# Minibinder variants against a Rickettsia helicase-like protein

The target is the DNA2/NAM7 helicase-like C-terminal domain-containing protein from Rickettsia.

Target sequence, possibly a single domain: MLKQIYIITMYKDYSESIRRKLNEIYDDSRYEKTIQVFGYKNIATIHAFQGTENDTVIILLGAQHPLDKGARNIMTQKPNVLNVGISRAKNNLYIIGSLEIWLKHKYMPEIYNMLGDKDYT

Starting binder sequence: QKLAEEGLQSFSFFKDKNGKKETKLVGYMDEDLDVSDDEKFENSKKEFIKEFIKSIDKLDIKDKEDKKLLKDLAKIIVDIPFEDTRKDKLN

Modelled complex:
């Protein structure tokens, strides 16, 4: 079940947008109820999952536009914010975002170096 | 090889069969791209989605239905940040 997957965003508006889009796509389908529950329970900002864990965690950094620098700075001021999200993962972790722009921010190079294999094309 | 210049980027990890956490970076987007050029932007998204789906295929997700739905979600979640950011710079 999708219950084994957390989707964690850095920003509340991003979580709400994902949830809304999923509900639209699966509206009137056999997955409608499953997706509604998933969006409510398994998609949220980093702090919503404090003290819990799941098999697979997907962290969406967002804020990839050059004008979003202030929003990125807020999330990287302290090393513990992103670490909360990372520590929710039992088996699989994905961090999705623009490497070039996010690596310029405090603590992100350390996190990048903690992540093992780097596979890109 | 020209990866810093090409597209949407991600970091990923998974546990191997021995239970150790391993990570894999999947892809990225070059922030220097002119995002007002919709054709280049859409091509970058298509390439990232392909690589992200390949990464999901490598995951040891035991529930086949969860794996299938995650692939469907991948197409959606890659697309949404760019729409909101281009429309509302404070998302």
């Amino acid at each position: 079940m999708l219950k084994q997957i957390y989707i964690i965003t850095m920003y509340k508006d991003y979580s709400e947008s994902i949830r809304r889009k999923l509900n639209e796509i699966y509206d009137d389908s056999r997955y409608e109820k499953t997706i509604q529950v998933f969006g409510y329970k398994n998609i949220a900002t980093i702090h919503a999952f404090q003290g819990t864990e799941n098999d697979t965690v997907i962290i969406l950094l967002g804020a990839q536009h050059p004008l979003d620098k202030g929003a990125r700075n807020i999330m990287t001021q302290k090393p513990n914010v992103l670490n909360v999200g990372i520590s929710r993962a039992k088996n699989n972790l994905y961090i999705i975002g623009s490497l070039e722009i996010w690596l310029k921010h405090k603590y992100m190079p350390e996190i990048y170096n903690m992540l093992g294999d780097k596979d890109y094309t | 090889q020209k990866l810093a210049e090409e597209g949407l980027q991600s970091f990923s990890f998974f546990k191997d069969k021995n239970g150790k956490k391993e990570t894999k970076l999947v892809g990225y987007m070059d922030e220097d791209l002119d995002v007002s050029d919709d054709e280049k932007f859409e091509n970058s998204k298509k390439e990232f989605i392909k690589e992200f789906i390949k990464s999901i295929d490598k995951l040891d997700i035991k529930d086949k239905e969860d794996k299938k739905l995650l692939k469907d979600l991948a197409k959606i979640i890659v697309d949404i940040p760019f729409e909101d950011t281009r429309k509302d710079k404070l998302n």

All structures, and every verdict on whether a mutation strengthens, weakens or maintains binding, are computed rather than measured.

Trial 1. S10V changes a serine in the binder's first strand; its contacts are unknown because the starting design cannot be placed reliably on the target. Predicted binding under S10V is greatly improved. V10 rests against target Y94 and I96, and valine probably helps by both favoring a strand and covering these hydrophobic side chains. This variant becomes the parent, the best design so far, on which further mutations are made.

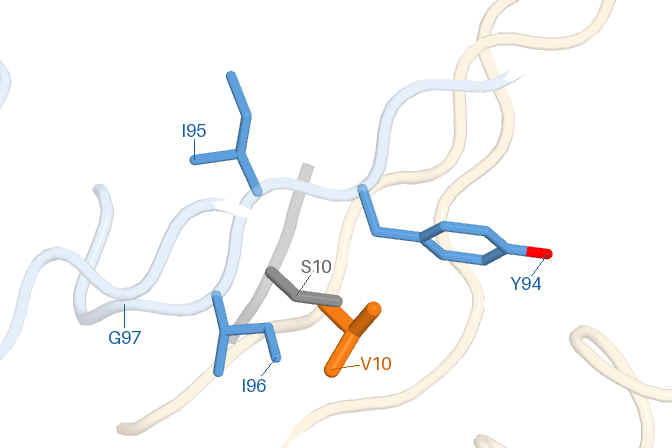
S10V beside target Y94 and I96, with the old side chain gray, the new one orange and target residues blue. Throughout, dashed lines are the polar contacts of just the one model drawn; the discussion ignores those that don't recur across predictions.

Trial 2. F13I changes a first-strand residue touching target L93, I95 and L115, and L70M a second-helix residue touching target I5. With both in place, the binder is predicted to fall far short of the parent. I13 keeps the backbone hydrogen bond to target L93 but loses I95, while M70 still meets I5. Binder L69 and I77 lose contact with target F38 and L60 respectively, suggesting that the helix sits less well.

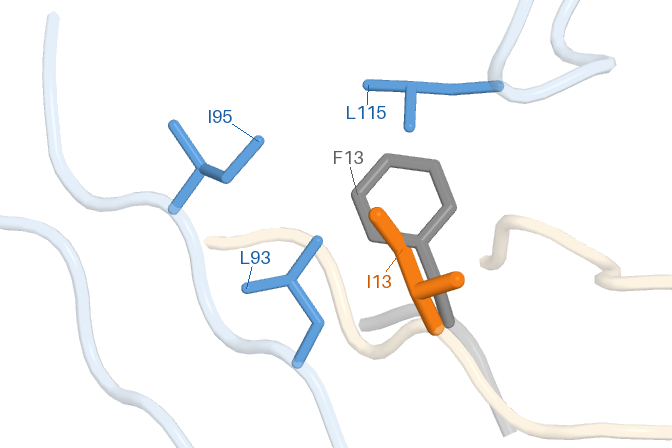
F13I with target L93, I95 and L115.

Trial 3. K21R alters a second-strand contact with target Y120, and F52D a first-helix contact with target Y94 and I96. In their presence, modelled binding appears sharply diminished, and no reliable complex emerges. Putting a charge on a hydrophobic patch makes F52D the likelier cause, though neither mutation is tested alone.

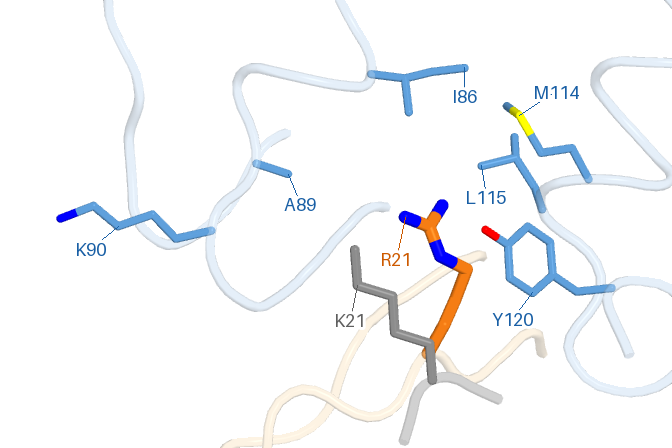
K21R with target M114, L115 and Y120.

Trial 4. L8R replaces a first-strand leucine lying against target I96 and G97, and I76M a second-helix isoleucine against target I18, K21, L22 and I25. The takeaway for this pair is that predicted binding deteriorates severely. The binder's placement is too uncertain to show new contacts, and either mutation could be disturbing nonpolar packing.

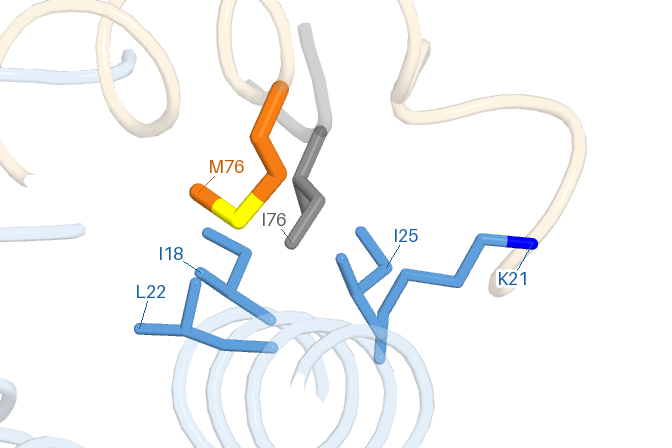
I76M with target I18, K21, L22 and I25.

Trial 5. L8A shortens the same leucine, while L73E changes a second-helix residue nestled among target I7, L22 and F38. Computed binding under these mutations is badly impaired, again without a dependable structure. Burying glutamate among hydrophobic residues is probably costly, although the smaller side chain at binder position 8 may contribute.

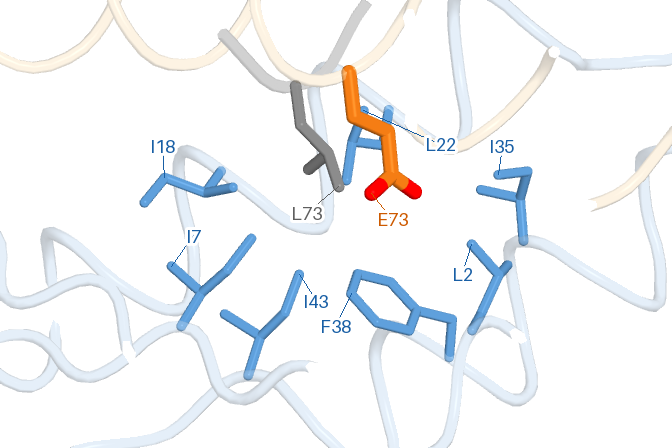
L73E with target I7, L22 and F38.

Trial 6. F13I returns alone, replacing the ring that touches target L93, I95 and L115. With it in place, the binder is expected to roughly match the parent, which is retained. I13 keeps those contacts and the backbone bond, so the ring seems dispensable. This points to L70M, alone or combined with F13I, as the problem in trial 2.

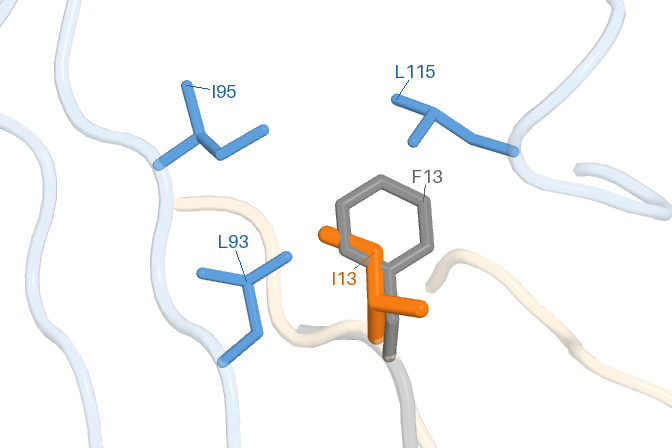
F13I beside target L93, I95 and L115.

Trial 7. P81L and D88K both lie in the binder's second helix, where P81 touches target L60 and D88 has no lasting partner. In their presence, predicted binding appears enhanced. L81 reaches target Y14 and I96 as well as L60. K88 forms a salt bridge with target D68 and meets H65 through packing and a backbone hydrogen bond. Removing proline may steady the helix, and the charge reversal suits the nearby aspartate, but the credit cannot be divided. Both mutations carry forward.

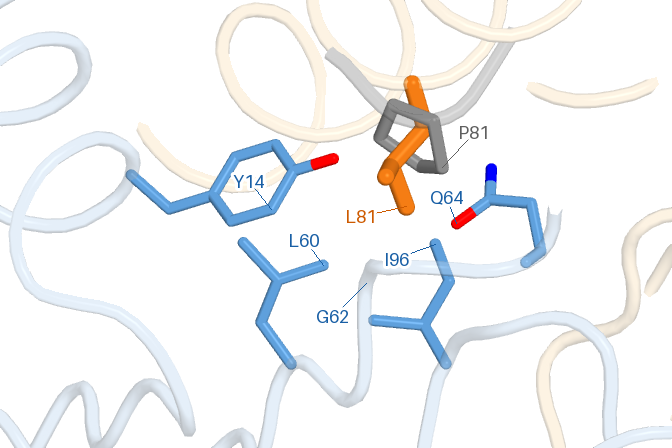
P81L with target Y14, L60 and I96.

Trial 8. F13I, at the contact with target L93, I95 and L115, is now paired with E22V, at a second-strand position with no persistent contact. Here the takeaway is that computed binding improves. I13 keeps the same partners, V22 only grazes target L115, D117 and D119, and binder K21 gains packing against target L115 and G116. Valine may stabilize the strand, though F13I was neutral only on an earlier parent and E22V is never isolated. The double mutant becomes the parent.

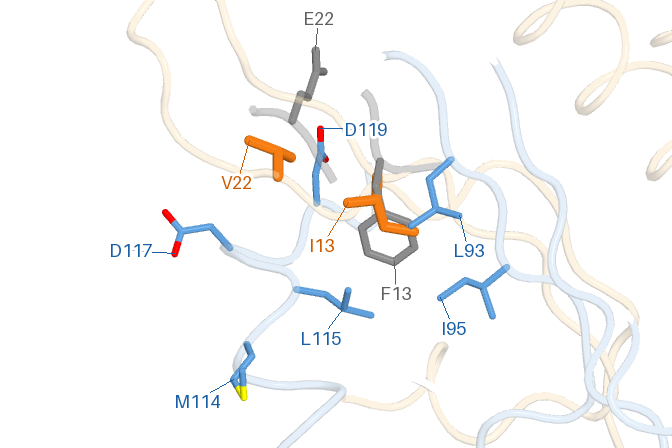
F13I and E22V with target L93, I95, L115, D117 and D119.

Trial 9. Q9I replaces a first-strand glutamine hydrogen-bonded to the target backbone at G97 and L99, and E65V a second-helix glutamate that brushes target M1 and Y31. Predicted binding under the pair is impaired. I9 keeps the bond to target G97 but only packs against L99, and V65 contacts target Y31. The loss of polar interactions, including those of binder T85 and K88 elsewhere, may outweigh the added packing.

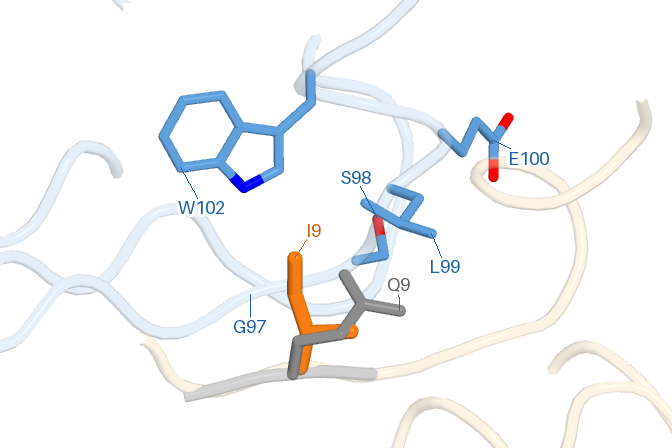
Q9I with target G97, S98 and L99.

Trial 10. L8Y changes the leucine beside target G97, and D66L a second-helix aspartate that touches target M1 and hydrogen-bonds to the L2 backbone. With both in place, the binder is predicted to underperform the parent. Y8 extends to target G62 and Q64, while L66 moves onto target Q4 and I5. The aspartate's hydrogen bond disappears, as does one between binder G7 and target S98, which may account for the decline.

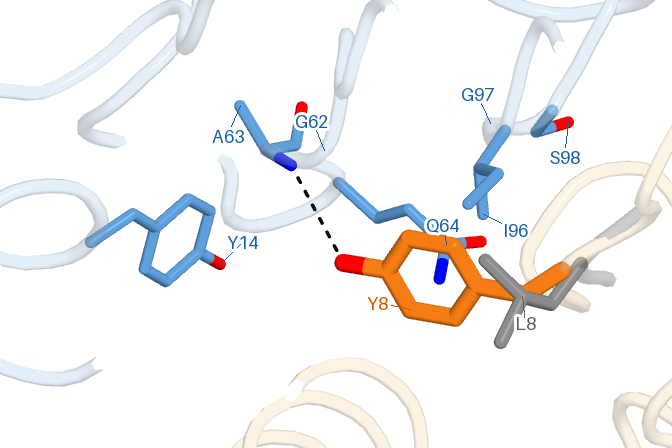
L8Y with target G62, Q64 and G97.

Trial 11. L59F alters a loop residue against target N92 and Y94, and L73R the leucine among target I7, L22 and F38. In their presence, modelled binding appears greatly diminished. Both new side chains keep the same neighbors, so the likely cost is arginine's charge in a hydrophobic site, though L59F may share the blame.

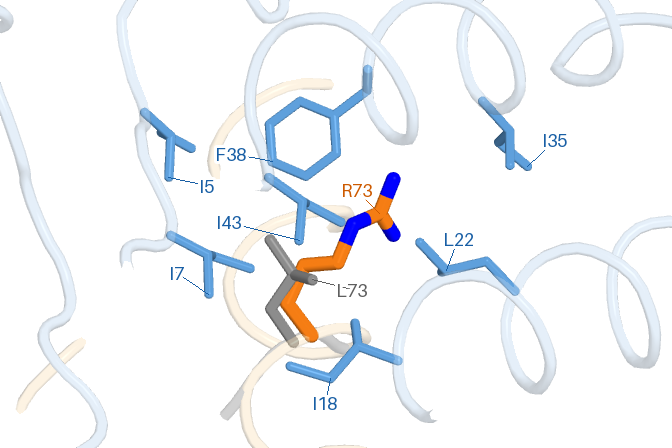
L73R with target I7, L22 and F38.

Trial 12. E31R reverses the charge of a binder loop residue with no stable target contact. The takeaway is that predicted binding holds about steady, and the parent stays. R31 only skims target E100, probably too loosely for the opposite charges to matter.

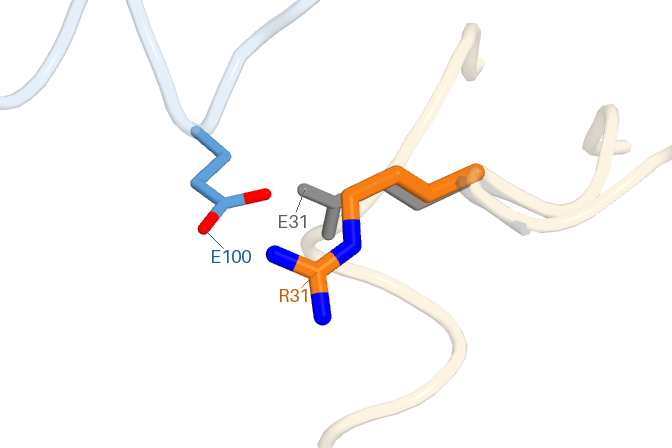
E31R with target E100.

Trial 13. Q9Y replaces the glutamine bonded to target G97 and L99, and L69F a second-helix leucine against target I5, L22, I35 and F38. Computed binding under these mutations is essentially preserved, and neither is kept. Y9 retains the backbone bond to target G97 and trades the L99 bond for packing on S98. F69 leaves target I5 but adds L2 and Y26, so gains and losses may cancel.

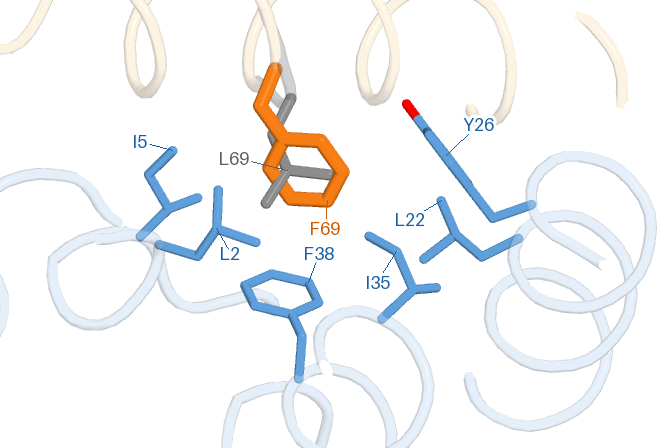
L69F with target L2, L22, Y26, I35 and F38.

Trial 14. V10L enlarges the residue on target Y94 and I96, while E31I changes the loop position that lacks a partner. With both in place, the binder is expected to about equal the parent, which is retained. L10 covers the same target residues and I31 remains unengaged, suggesting that either aliphatic side chain serves at position 10.

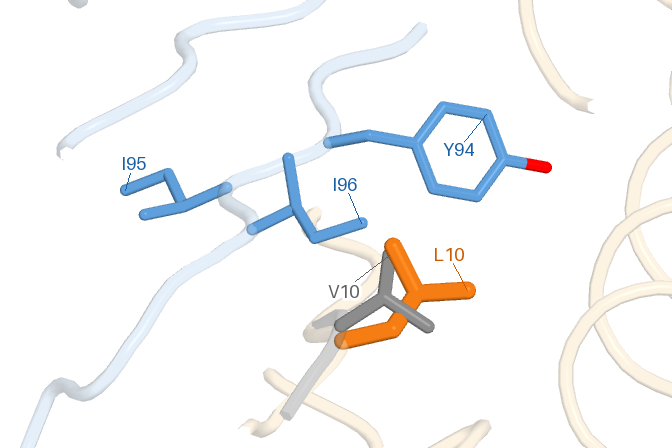
V10L with target Y94, I95 and I96.

Trial 15. I77E replaces a second-helix isoleucine surrounded by target I7, I18, I58, L60 and I96. In its presence, predicted binding appears much diminished. The binder shifts, and E77 hydrogen-bonds to target Y14 and Q64 while leaving I7, I18 and I58. Those bonds apparently cannot repay the cost of bringing a charge into this hydrophobic pocket.

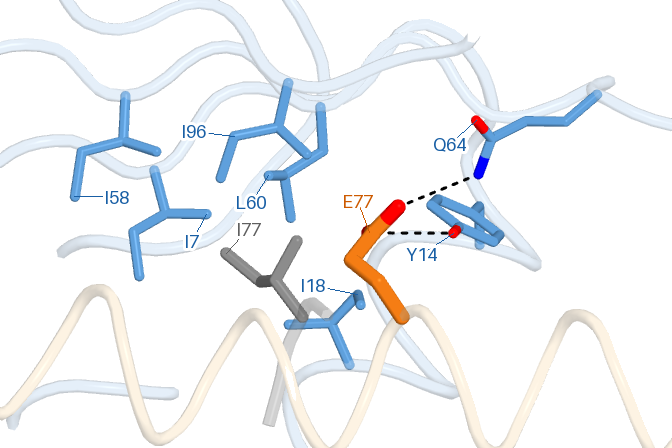
I77E with target I7, Y14, I18, I58, L60, Q64 and I96.

Trial 16. I76H changes the neighboring isoleucine, which lies along target I18, K21, L22 and I25. The takeaway this time is that modelled binding holds roughly level, so the parent stands. H76 keeps only target K21 and I25, suggesting a more forgiving position. That shifts suspicion toward L8R in trial 4, although methionine need not behave like histidine.

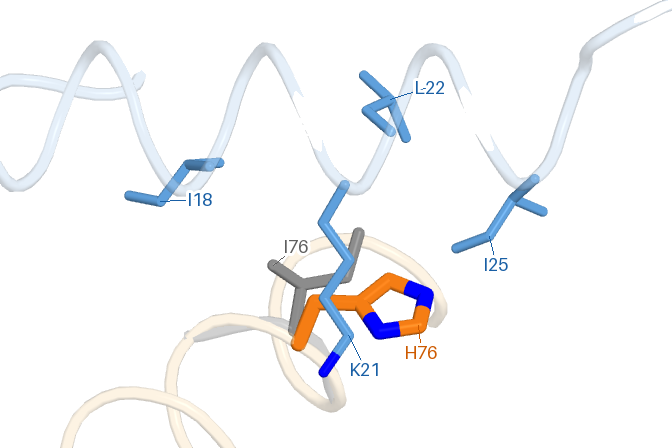
I76H with target I18, K21, L22 and I25.

Trial 17. D66F replaces the aspartate at target M1 and L2, and L73F the leucine at target I7, L22 and F38. Predicted binding under the two is impaired. F66 touches target M1 and I5 without the hydrogen bond to L2, and F73 gains target L2, I5 and I35 but loses I7. The missing bond, a poor fit of the larger rings, or both could be responsible.

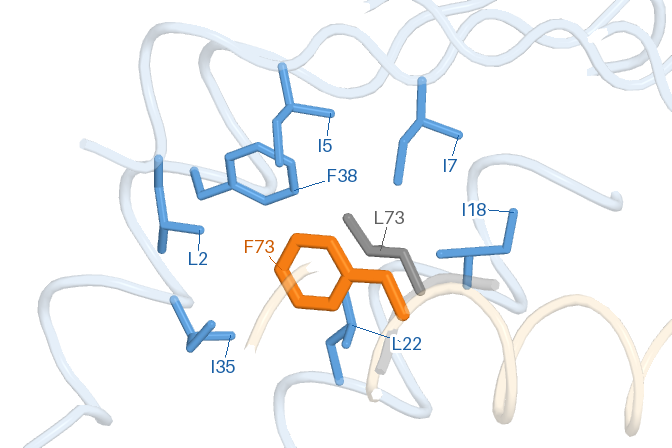
L73F with target I5, I7, L22, I35 and F38.

Trial 18. E6Y alters a loop residue in glancing contact with target E100, and G7N a first-strand glycine whose backbone bonds to target S98. With both in place, the binder is predicted to perform much like the parent, and neither is adopted. Y6 finds no lasting partner, and N7 keeps the bond, presumably because it requires only the backbone.

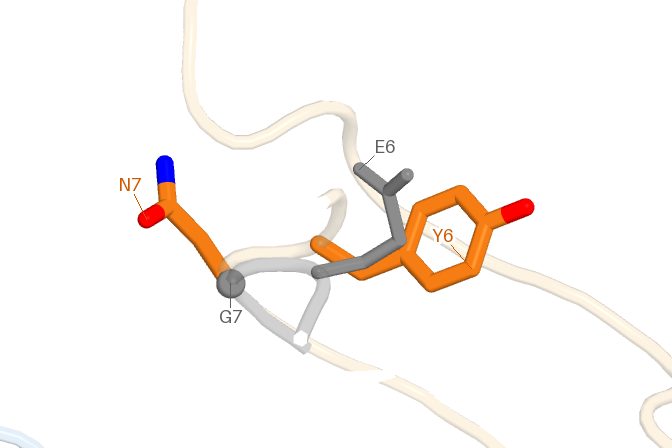
E6Y and G7N, with no target residue near enough to draw.

Trial 19. L3Y replaces a leucine in the binder's N-terminal loop that leans on target Y120. In its presence, computed binding appears largely unaffected, and the parent is unchanged. Y3 makes no consistent contact, so the leucine's packing probably contributes little.

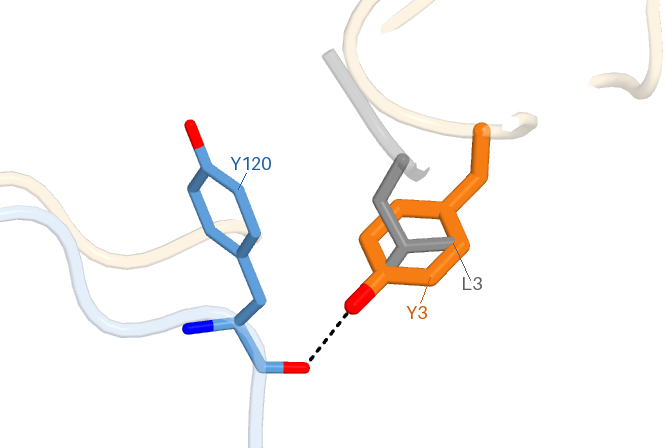
L3Y with target Y120.

The top-ranked variant is that of trial 8, which carries S10V, F13I, E22V, P81L and D88K. Its interface is modelled with confidence, and it is predicted to bind far better than the starting design.

Final binder sequence: QKLAEEGLQVFSIFKDKNGKKVTKLVGYMDEDLDVSDDEKFENSKKEFIKEFIKSIDKLDIKDKEDKKLLKDLAKIIVDILFEDTRKKKLN

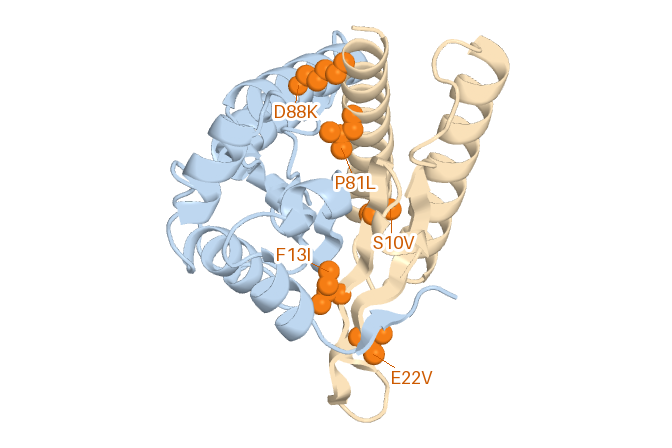
The final complex, with the target pale blue, the binder pale orange and side chains that differ from the start as orange spheres.

The predictions favor a binder that pairs its strands with the target's backbone: binder positions 9, 11 and 13 with target G97, I95 and L93, and positions 21, 23 and 25 with target D117 and D119. Binder position 10 needs an aliphatic side chain such as valine or leucine over target Y94 and I96, a patch that binder F48 and F52 also cover. Position 13 accepts phenylalanine or isoleucine, and valine is plausibly helpful at 22.

Along the binder's second helix, the predictions favor leucine at 70 and 73 and isoleucine at 77 against the target's hydrophobic face, together with leucine at 81 and lysine at 88, the latter near target D68. Binder positions 3, 6, 7, 31, 69 and 76 tolerate at least some substitution.

The clearest thing to avoid is charge in the hydrophobic sites, seen directly for glutamate at binder position 77 and suggested by paired mutations at 52 and 73. Every variant replacing binder L8 or D66 also ranks lower, though always alongside another mutation, so the predictions favor keeping that leucine and the aspartate's hydrogen bond.